The target is 3-deoxy-D-manno-octulosonate 8-phosphate phosphatase (KDO 8-P phosphatase) from Bacteroidales; the sequence shown may be one domain of it.

Target sequence: MKKNLPKLVITDIDGVWTDGGMYYTAEGDVMKKFSVRDGWGVAMLRKHGVDTVIMTGENTEIVKQRARKLRIGRCYIGVQDKLQLAKLLCGELHISLQDIAFIGDDINDLPLLRTVGFSAAPADASDYIQKEVSYVTNRQGGRGAFREFVEKILYDCGLLHSTVESLLPQ

Starting binder, an 84-residue minibinder: SSREEIRRVRRMIRRELARARRILSSSSSSSSSSIRSLSRSLRALARLLIRLYILDSSEEFYRLRREFEELKREVEELERRARR

Predicted structure:
């Protein structure tokens, strides 16, 4: 009945941690809007020794800055083949793709979404993507979809309540 | 420079592949110490390939990745035989 906790969580950024909006000037990518709710998702996983890994196709320093604030050690930008990178991570960490939970929202995520042990997509991902995943969040990208994904993982393991209580201030 | 770091990482991968291949071809390859050494080599190769992928996803990367995948299959087969 209870599921095992994944050994690694991988997440896309655009369309998952953001609403997918791209804010450009003639000088390029200038900002992204993140939800504070998602930062708590990273903290919840950390309580259990589960690392969060960012993989984004976009080559932008903005994502690295957000990762740094959340103390995420593995943030990969400009990634063209997320499945290939995940396989290499599995080799480094001595885990399998079945030990990974992954949330993504679009076509470049499909190879990885189809192969991990637990996959999710936000409420506003296309129907084509949503039909390929284990779980579709009720929240949209940029509005807590990543947080909900983490809470679903912890709920399925019977850990959600105790995890939330462990994060309360002393 | 980026180009110099790419060349350095490629050399490290090739050196580690050669080292692992020598262990596989030895008469004691199924010993527990050889298997531990091969496991360490596979982990090191995976780390180096991640770094090379980020720096340079050229044909050379995909060639080295294919060599790594072949090595990994051979080590897995060796481990299966050693358990029997």

Everything reported here, structures and outcomes alike, was computed by a model; nothing was measured at the bench.

## Trial 1: R47Y

We began on the binder's second helix. Arg47 lay against the target's Glu92, a basic side chain beside an acidic one. The swap put tyrosine there, trading a long, positively charged side chain for an aromatic ring with no charge.

Probably, R47Y left the binder holding the target less tightly, so the starting design remained the working design. The model gave no trustworthy placement for Tyr47, so its new contacts can't be read. A likely reason is the lost positive charge opposite Glu92.

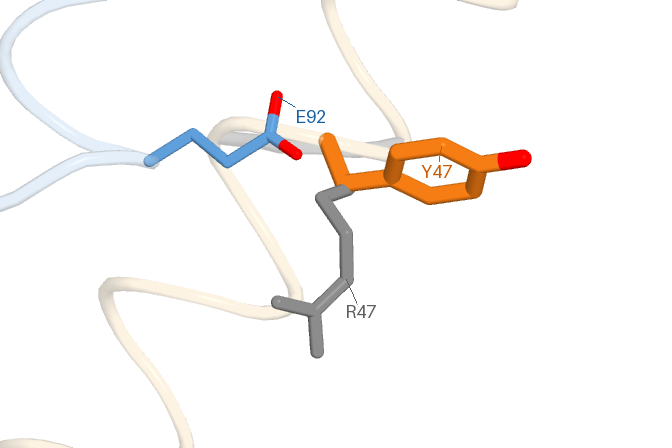
Close-up of R47Y laid onto the earlier design's pose, with the old side chain in gray, the new one in orange and the target's Glu92 in blue. In every panel, a dashed line is a polar contact in that particular model; the text counts only contacts that most of the models share.

## Trial 2: R47N/Y53N

Two swaps went in together, both to asparagine. Arg47 was still against the target's Glu92. Tyr53, further along the same helix, did two jobs: its side chain hydrogen-bonded to the target's backbone at Gln80 and Asp81, and it also packed against Leu85.

The binder bearing R47N/Y53N was predicted to engage the target less tightly than the working design did, and it was set aside. Neither asparagine had a reliable modelled position. Asparagine is small and uncharged, so it probably replaced neither the charge at 47 nor the aromatic bulk at 53. The pair can't tell us which loss mattered more.

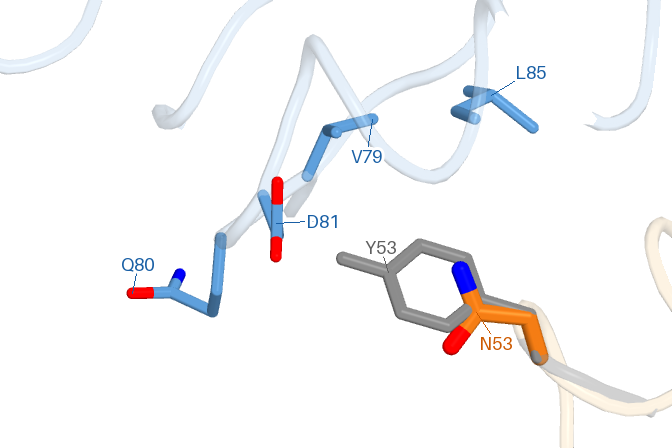
Close-up of the Y53N part of the trial 2 pair, laid onto the earlier design's pose, with the target's Val79, Gln80, Asp81 and Leu85.

## Trial 3: Y53D

Here position 53 was changed by itself. Tyr53 still had its hydrogen bonds to the backbone of Gln80 and Asp81 and its packing on Leu85. Aspartate is shorter, has no ring and carries a negative charge.

Flagging Y53D: probably looser than the working design, which therefore stood. The model could not place Asp53 with confidence. The likely trouble is that a small charged group makes a poor partner for Leu85, and it also brings negative charge close to the target's own Asp81.

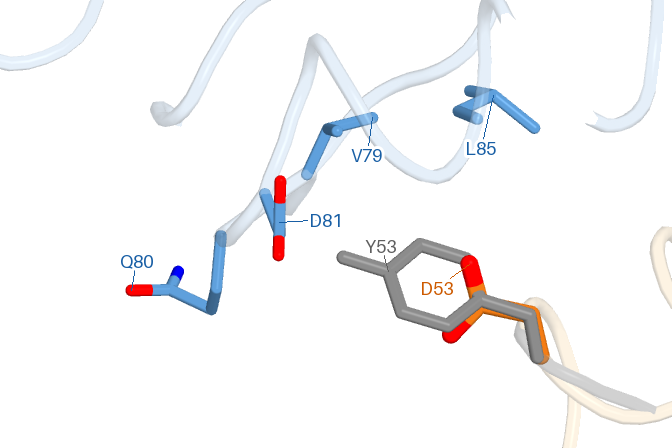
Close-up of Y53D laid onto the earlier design's pose, with the target's Val79, Gln80, Asp81 and Leu85.

## Trial 4: I50F

One helical turn before Tyr53 sat Ile50, surrounded by nonpolar and aromatic neighbors on the target: Tyr76, Leu85, Leu88 and Leu89. The swap kept the side chain greasy but made it larger and aromatic.

As a result of I50F, predicted affinity decreased, and the working design was unchanged. Phe50 came back without a dependable position. Since phenylalanine is every bit as hydrophobic in character, the problem may be one of size and shape: a flat ring may not fit where a compact, branched side chain did.

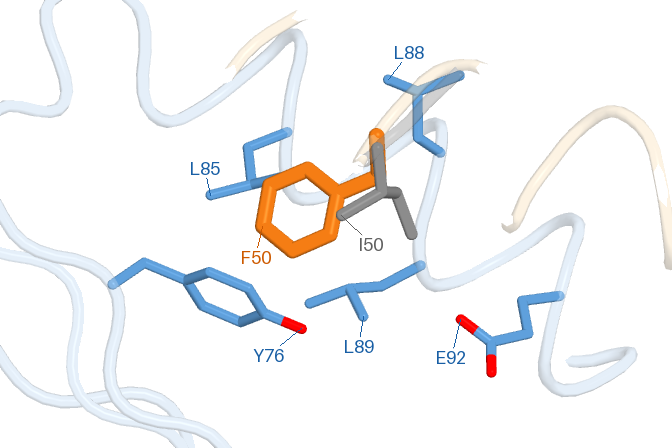
Close-up of I50F laid onto the earlier design's pose, with the target's Tyr76, Leu85, Leu88, Leu89 and Glu92.

## Trial 5: I50L/Y53H

This trial paired a subtle swap with a bolder one. Ile50 became leucine, the same size but branched differently, while it was touching Tyr76, Leu85, Leu88 and Leu89. Tyr53, bonded to the backbone of Gln80 and Asp81 and resting on Leu85, became histidine, a smaller and more polar ring.

Probably, I50L/Y53H left the binder holding the target less tightly, and neither swap was kept. Both new side chains lacked a confident placement. Histidine can still hydrogen-bond, but it offers less nonpolar surface than tyrosine, which may have hurt. The two effects can't be separated here.

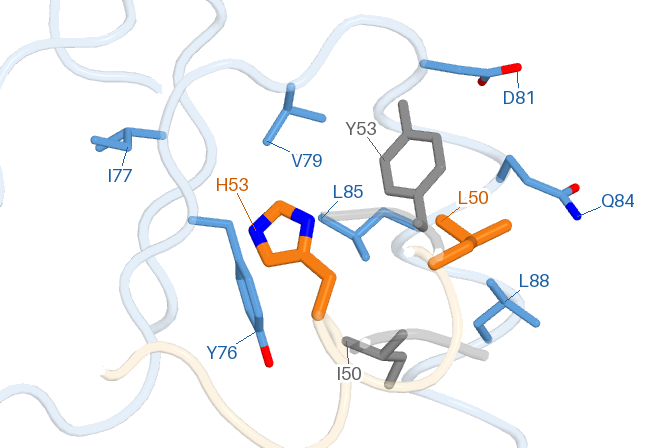
Close-up of I50L/Y53H, with the target's Tyr76, Ile77, Val79, Asp81, Gln84, Leu85 and Leu88.

## Trial 6: Y53M

Back to position 53 alone, with the opposite kind of test. Methionine is nonpolar and flexible, so it could in principle rest on Leu85, but its side chain has no hydroxyl to offer the backbone of Gln80 and Asp81.

The binder bearing Y53M was predicted to engage the target less tightly than the working design did, so Tyr53 stayed. Met53's position was not modelled confidently. Taken with the earlier swaps here, this suggests that tyrosine earns its place by combining a nonpolar ring with a polar hydroxyl.

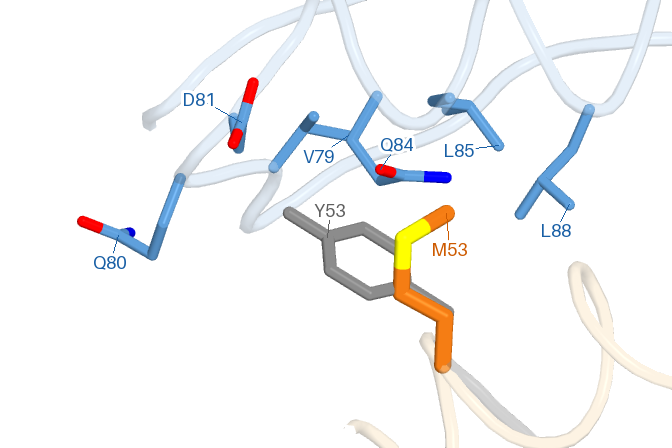
Close-up of Y53M laid onto the earlier design's pose, with the target's Val79, Gln80, Asp81, Gln84, Leu85 and Leu88.

## Trial 7: I54M

Next door to Tyr53, Ile54 packed against the target's Tyr76. Methionine in its place is still nonpolar, but longer, unbranched and more flexible.

Flagging I54M: probably much tighter than the working design. It was carried forward, and Met54 became part of the new working design. Met54 kept the contact with Tyr76. Elsewhere, Arg43 now lay against Glu92, and Arg47 formed a salt bridge with that same glutamate. A flexible nonpolar chain may simply suit the aromatic face of Tyr76 better, though the shifts around Glu92 may have contributed too.

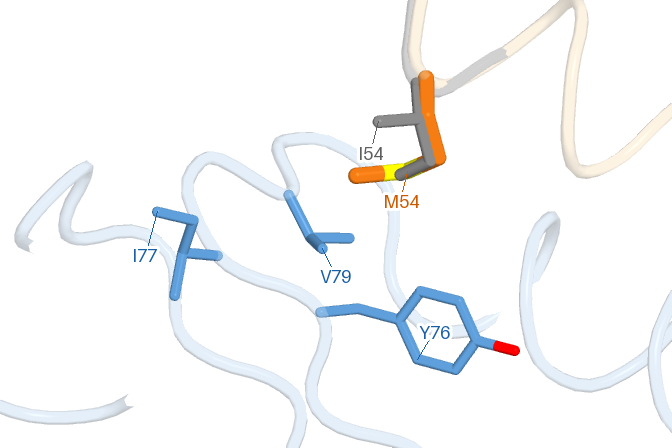
Close-up of I54M, with the target's Tyr76, Ile77 and Val79.

## Trial 8: R43M

Arg43, near the start of the second helix, was now against the target's Glu92. Swapping it for methionine removed a positive charge beside an acidic residue, but kept a long, flexible chain.

As a result of R43M, predicted affinity increased, and the swap joined I54M in the working design. Met43 touched both Glu92 and His94, and Ile50 picked up a contact with Glu92. Arg47 stayed against Glu92 but lost its salt bridge. Charge pairing therefore can't explain the gain; nonpolar packing by Met43 is the likelier source.

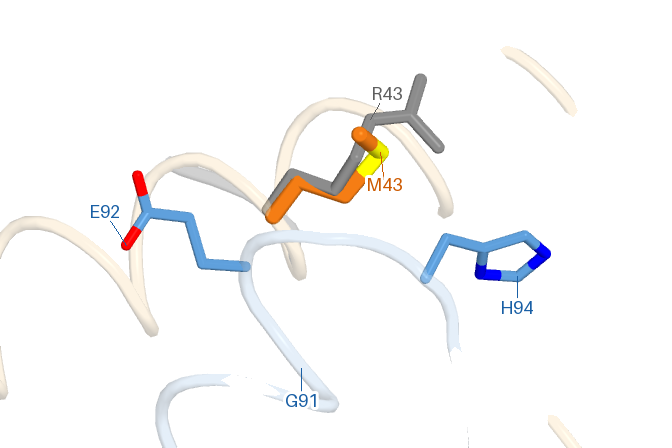
Close-up of R43M, with the target's Gly91, Glu92 and His94.

## Trial 9: I50M/M54W

Ile50 now touched Tyr76, Leu85, Leu88, Leu89 and Glu92, and Met54 touched Tyr76. The pair turned the first into methionine and the second into tryptophan, the bulkiest side chain available.

Probably, I50M/M54W left the binder holding the target far less tightly, and the working design kept both original residues. No believable position emerged for either new side chain. The sheer size of tryptophan is one plausible cause, but losing Ile50 is another, and this trial can't divide the blame.

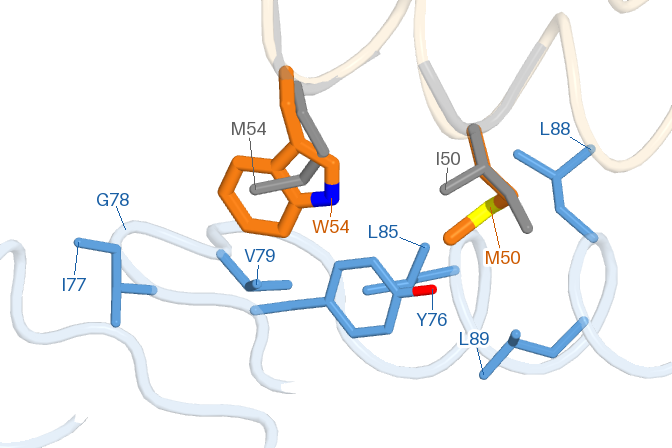
Close-up of I50M/M54W laid onto the earlier design's pose, with the target's Tyr76, Ile77, Gly78, Val79, Leu85, Leu88 and Leu89.

## Trial 10: L42W/R47T

Leu42 only grazed the target's Gly91, while Arg47 lay against Glu92. The swaps placed a large aromatic at 42 and a short, uncharged threonine at 47.

The binder bearing L42W/R47T was predicted to engage the target far less tightly than the working design did, and it was dropped. Neither Trp42 nor Thr47 was confidently positioned. Threonine gives up arginine's reach and charge beside Glu92, and tryptophan may be too big next to Gly91. Either could account for the drop.

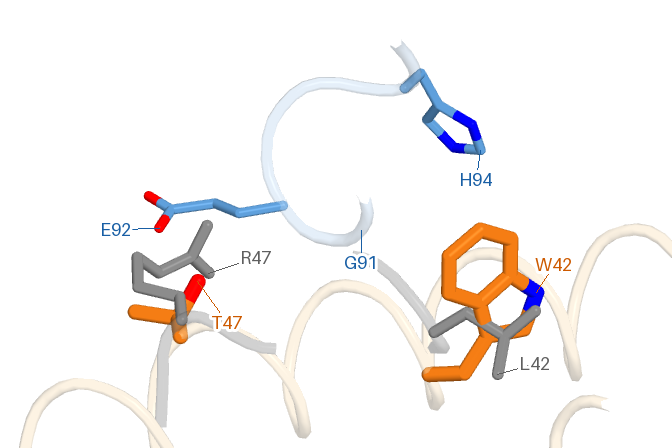
Close-up of L42W/R47T, with the target's Gly91, Glu92 and His94.

## Trial 11: S39Q

Ser39, at the edge of the interface on the second helix, made only slight contact with the target's His94. Glutamine is also polar and uncharged, but longer.

Flagging S39Q: probably indistinguishable from the working design, which was left alone. Gln39 held no lasting contact with the target. The salt bridge between Arg47 and Glu92 returned, yet the prediction did not improve with it. The likely reading is that one polar side chain replaced another where little was at stake.

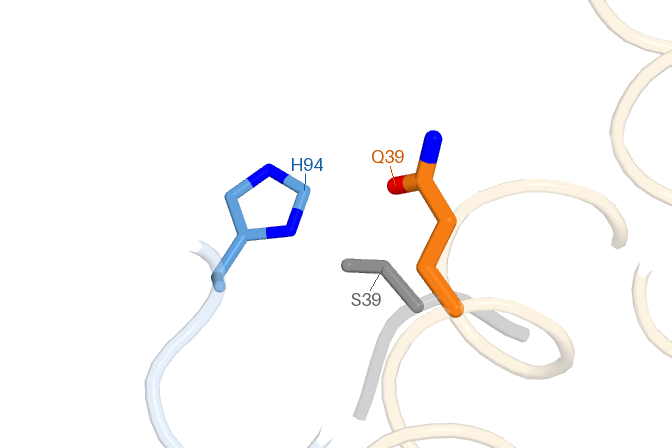
Close-up of S39Q, with the target's His94.

## Trial 12: R7M

This swap moved to the first helix, where Arg7 had no consistent contact with the target. Methionine removed its charge.

As a result of R7M, predicted affinity held, and Arg7 stayed in the working design. Met7 found no lasting contact either. With the target out of reach, a change of charge probably had little to act on.

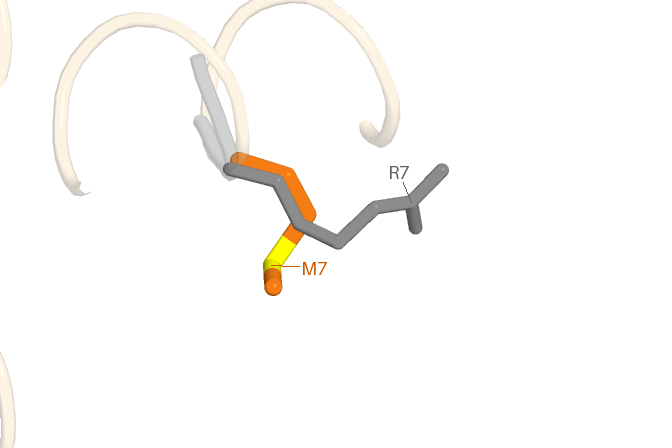
Close-up of R7M, with no target residue close enough to be drawn.

## Trial 13: I6V

Beside it on the first helix, Ile6 also had no consistent contact with the target. Valine is the same kind of side chain, slightly smaller.

Probably, I6V left the binder holding the target just as tightly, so nothing was carried forward. Val6 likewise stayed clear of the target. This was a mild swap away from the interface, and the flat result fits that.

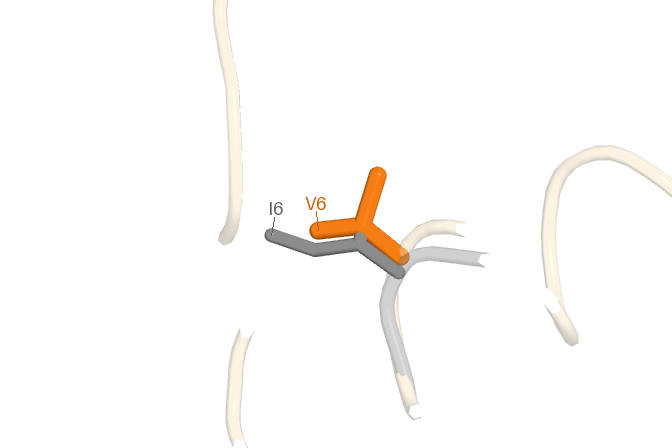
Close-up of I6V, with no target residue close enough to be drawn.

## Trial 14: L42W/I50A

Trp42 came back with a different companion. Leu42 was still only grazing Gly91, and Ile50 still touched Tyr76, Leu85, Leu88, Leu89 and Glu92. Alanine at 50 cut that side chain down to a single methyl group.

The binder bearing L42W/I50A was predicted to engage the target far less tightly than the working design did, and it went no further. Neither new residue had a confident position. Alanine would leave much less nonpolar surface for the target's leucines, but Trp42 may share the blame.

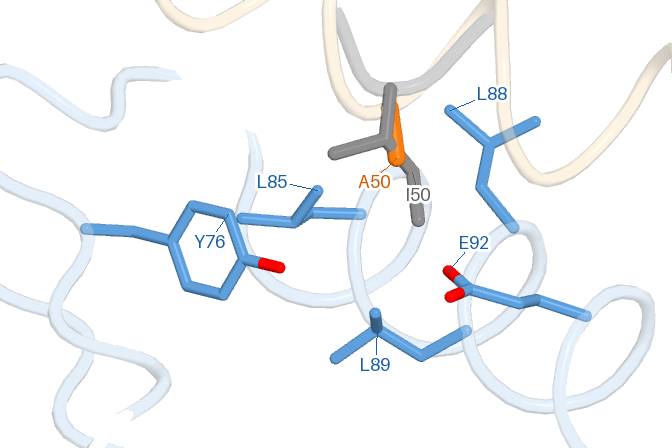
Close-up of the I50A part of the trial 14 pair, with the target's Tyr76, Leu85, Leu88, Leu89 and Glu92.

## Trial 15: L49F

Leu49, just before Ile50, packed on the target's Leu88. Phenylalanine stayed nonpolar but added a bulky ring.

Flagging L49F: probably far looser than the working design, so Leu49 remained. Phe49 could not be placed with confidence. As this swap stood alone, the drop belongs to it, and size is the likeliest reason, since the hydrophobic character was kept.

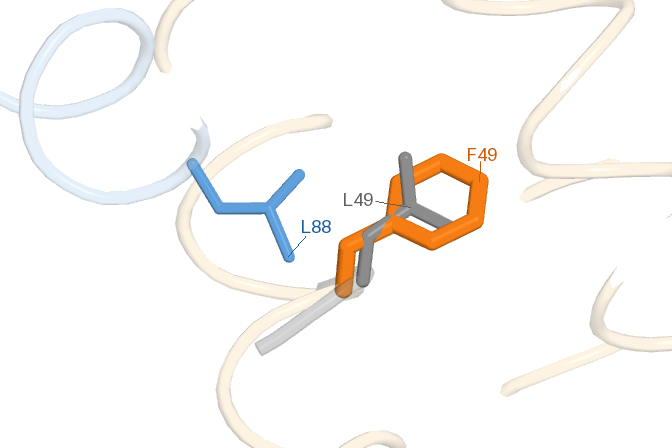
Close-up of L49F laid onto the earlier design's pose, with the target's Leu88.

## Trial 16: L17E/F68Y

The two swaps sat on different helices. Leu17, on the first, had no consistent contact with the target. Phe68, on the third, just brushed Leu88. Glutamate brought a negative charge to 17; tyrosine added a hydroxyl to the ring at 68.

As a result of L17E/F68Y, predicted affinity increased, and both swaps were carried forward. Tyr68 now packed on Leu88, while Glu17 still had no consistent contact. The firmer packing may explain the gain, but the swaps were never tried apart, so L17E could have helped indirectly.

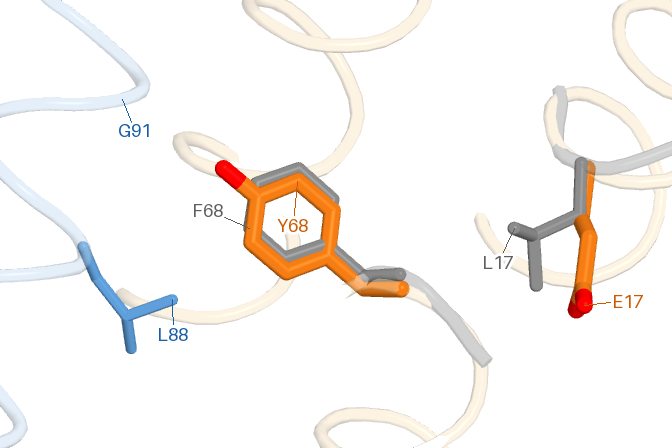
Close-up of L17E/F68Y, with the target's Leu88 and Gly91.

## The final design

That was the last trial, and its design is the overall best. It carries I54M, R43M, L17E and F68Y, and is predicted to bind far more tightly than the start.

Final binder: SSREEIRRVRRMIRREEARARRILSSSSSSSSSSIRSLSRSLMALARLLIRLYMLDSSEEFYRLRREYEELKREVEELERRARR

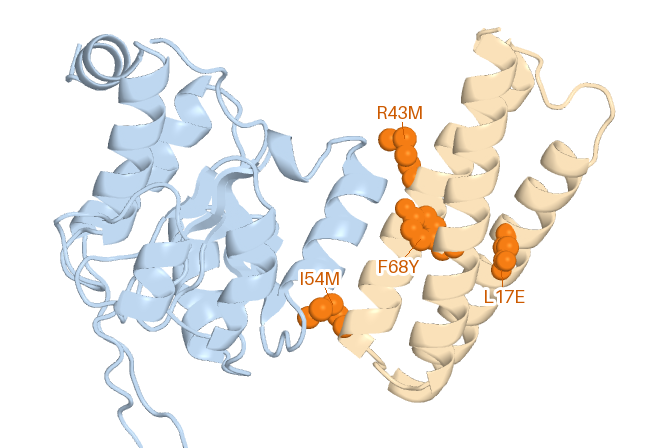
The whole final complex, with the target in pale blue, the binder in pale orange and the side chains that differ from the start as orange spheres.

## What this target wants from a binder

The predictions favor a second helix that lays nonpolar side chains along the target's Tyr76, Leu85, Leu88 and Leu89. Ile50 is at the center of this. Phenylalanine did worse there by itself, and leucine, methionine and alanine appeared only in losing pairs, so isoleucine is the safest choice. Leu49 should stay leucine, not phenylalanine, against Leu88. Position 54 favors methionine against Tyr76; tryptophan there is doubtful, though it was only tried alongside another swap.

Position 53 favors tyrosine, which pairs a ring with a hydrogen bond to the target's backbone at Asp81. Aspartate and methionine each did worse alone, and asparagine and histidine did worse in pairs.

Near Glu92, the predictions favor keeping Arg47: tyrosine failed alone, and asparagine and threonine failed in company. A positive charge isn't needed at every neighboring position, though, since methionine improved on arginine at 43, where it ends up against His94. Tryptophan at 42 is best avoided for now, with the caution that both of its trials included a second swap.

On the third helix, Phe61 and Arg65 contact Gln84 and were never varied, so they are best left in place. Tyrosine at 68 looks favorable against Leu88, but its benefit is tied to L17E. Swaps at the edge or out of reach, at 39, 7 and 6, made little predicted difference.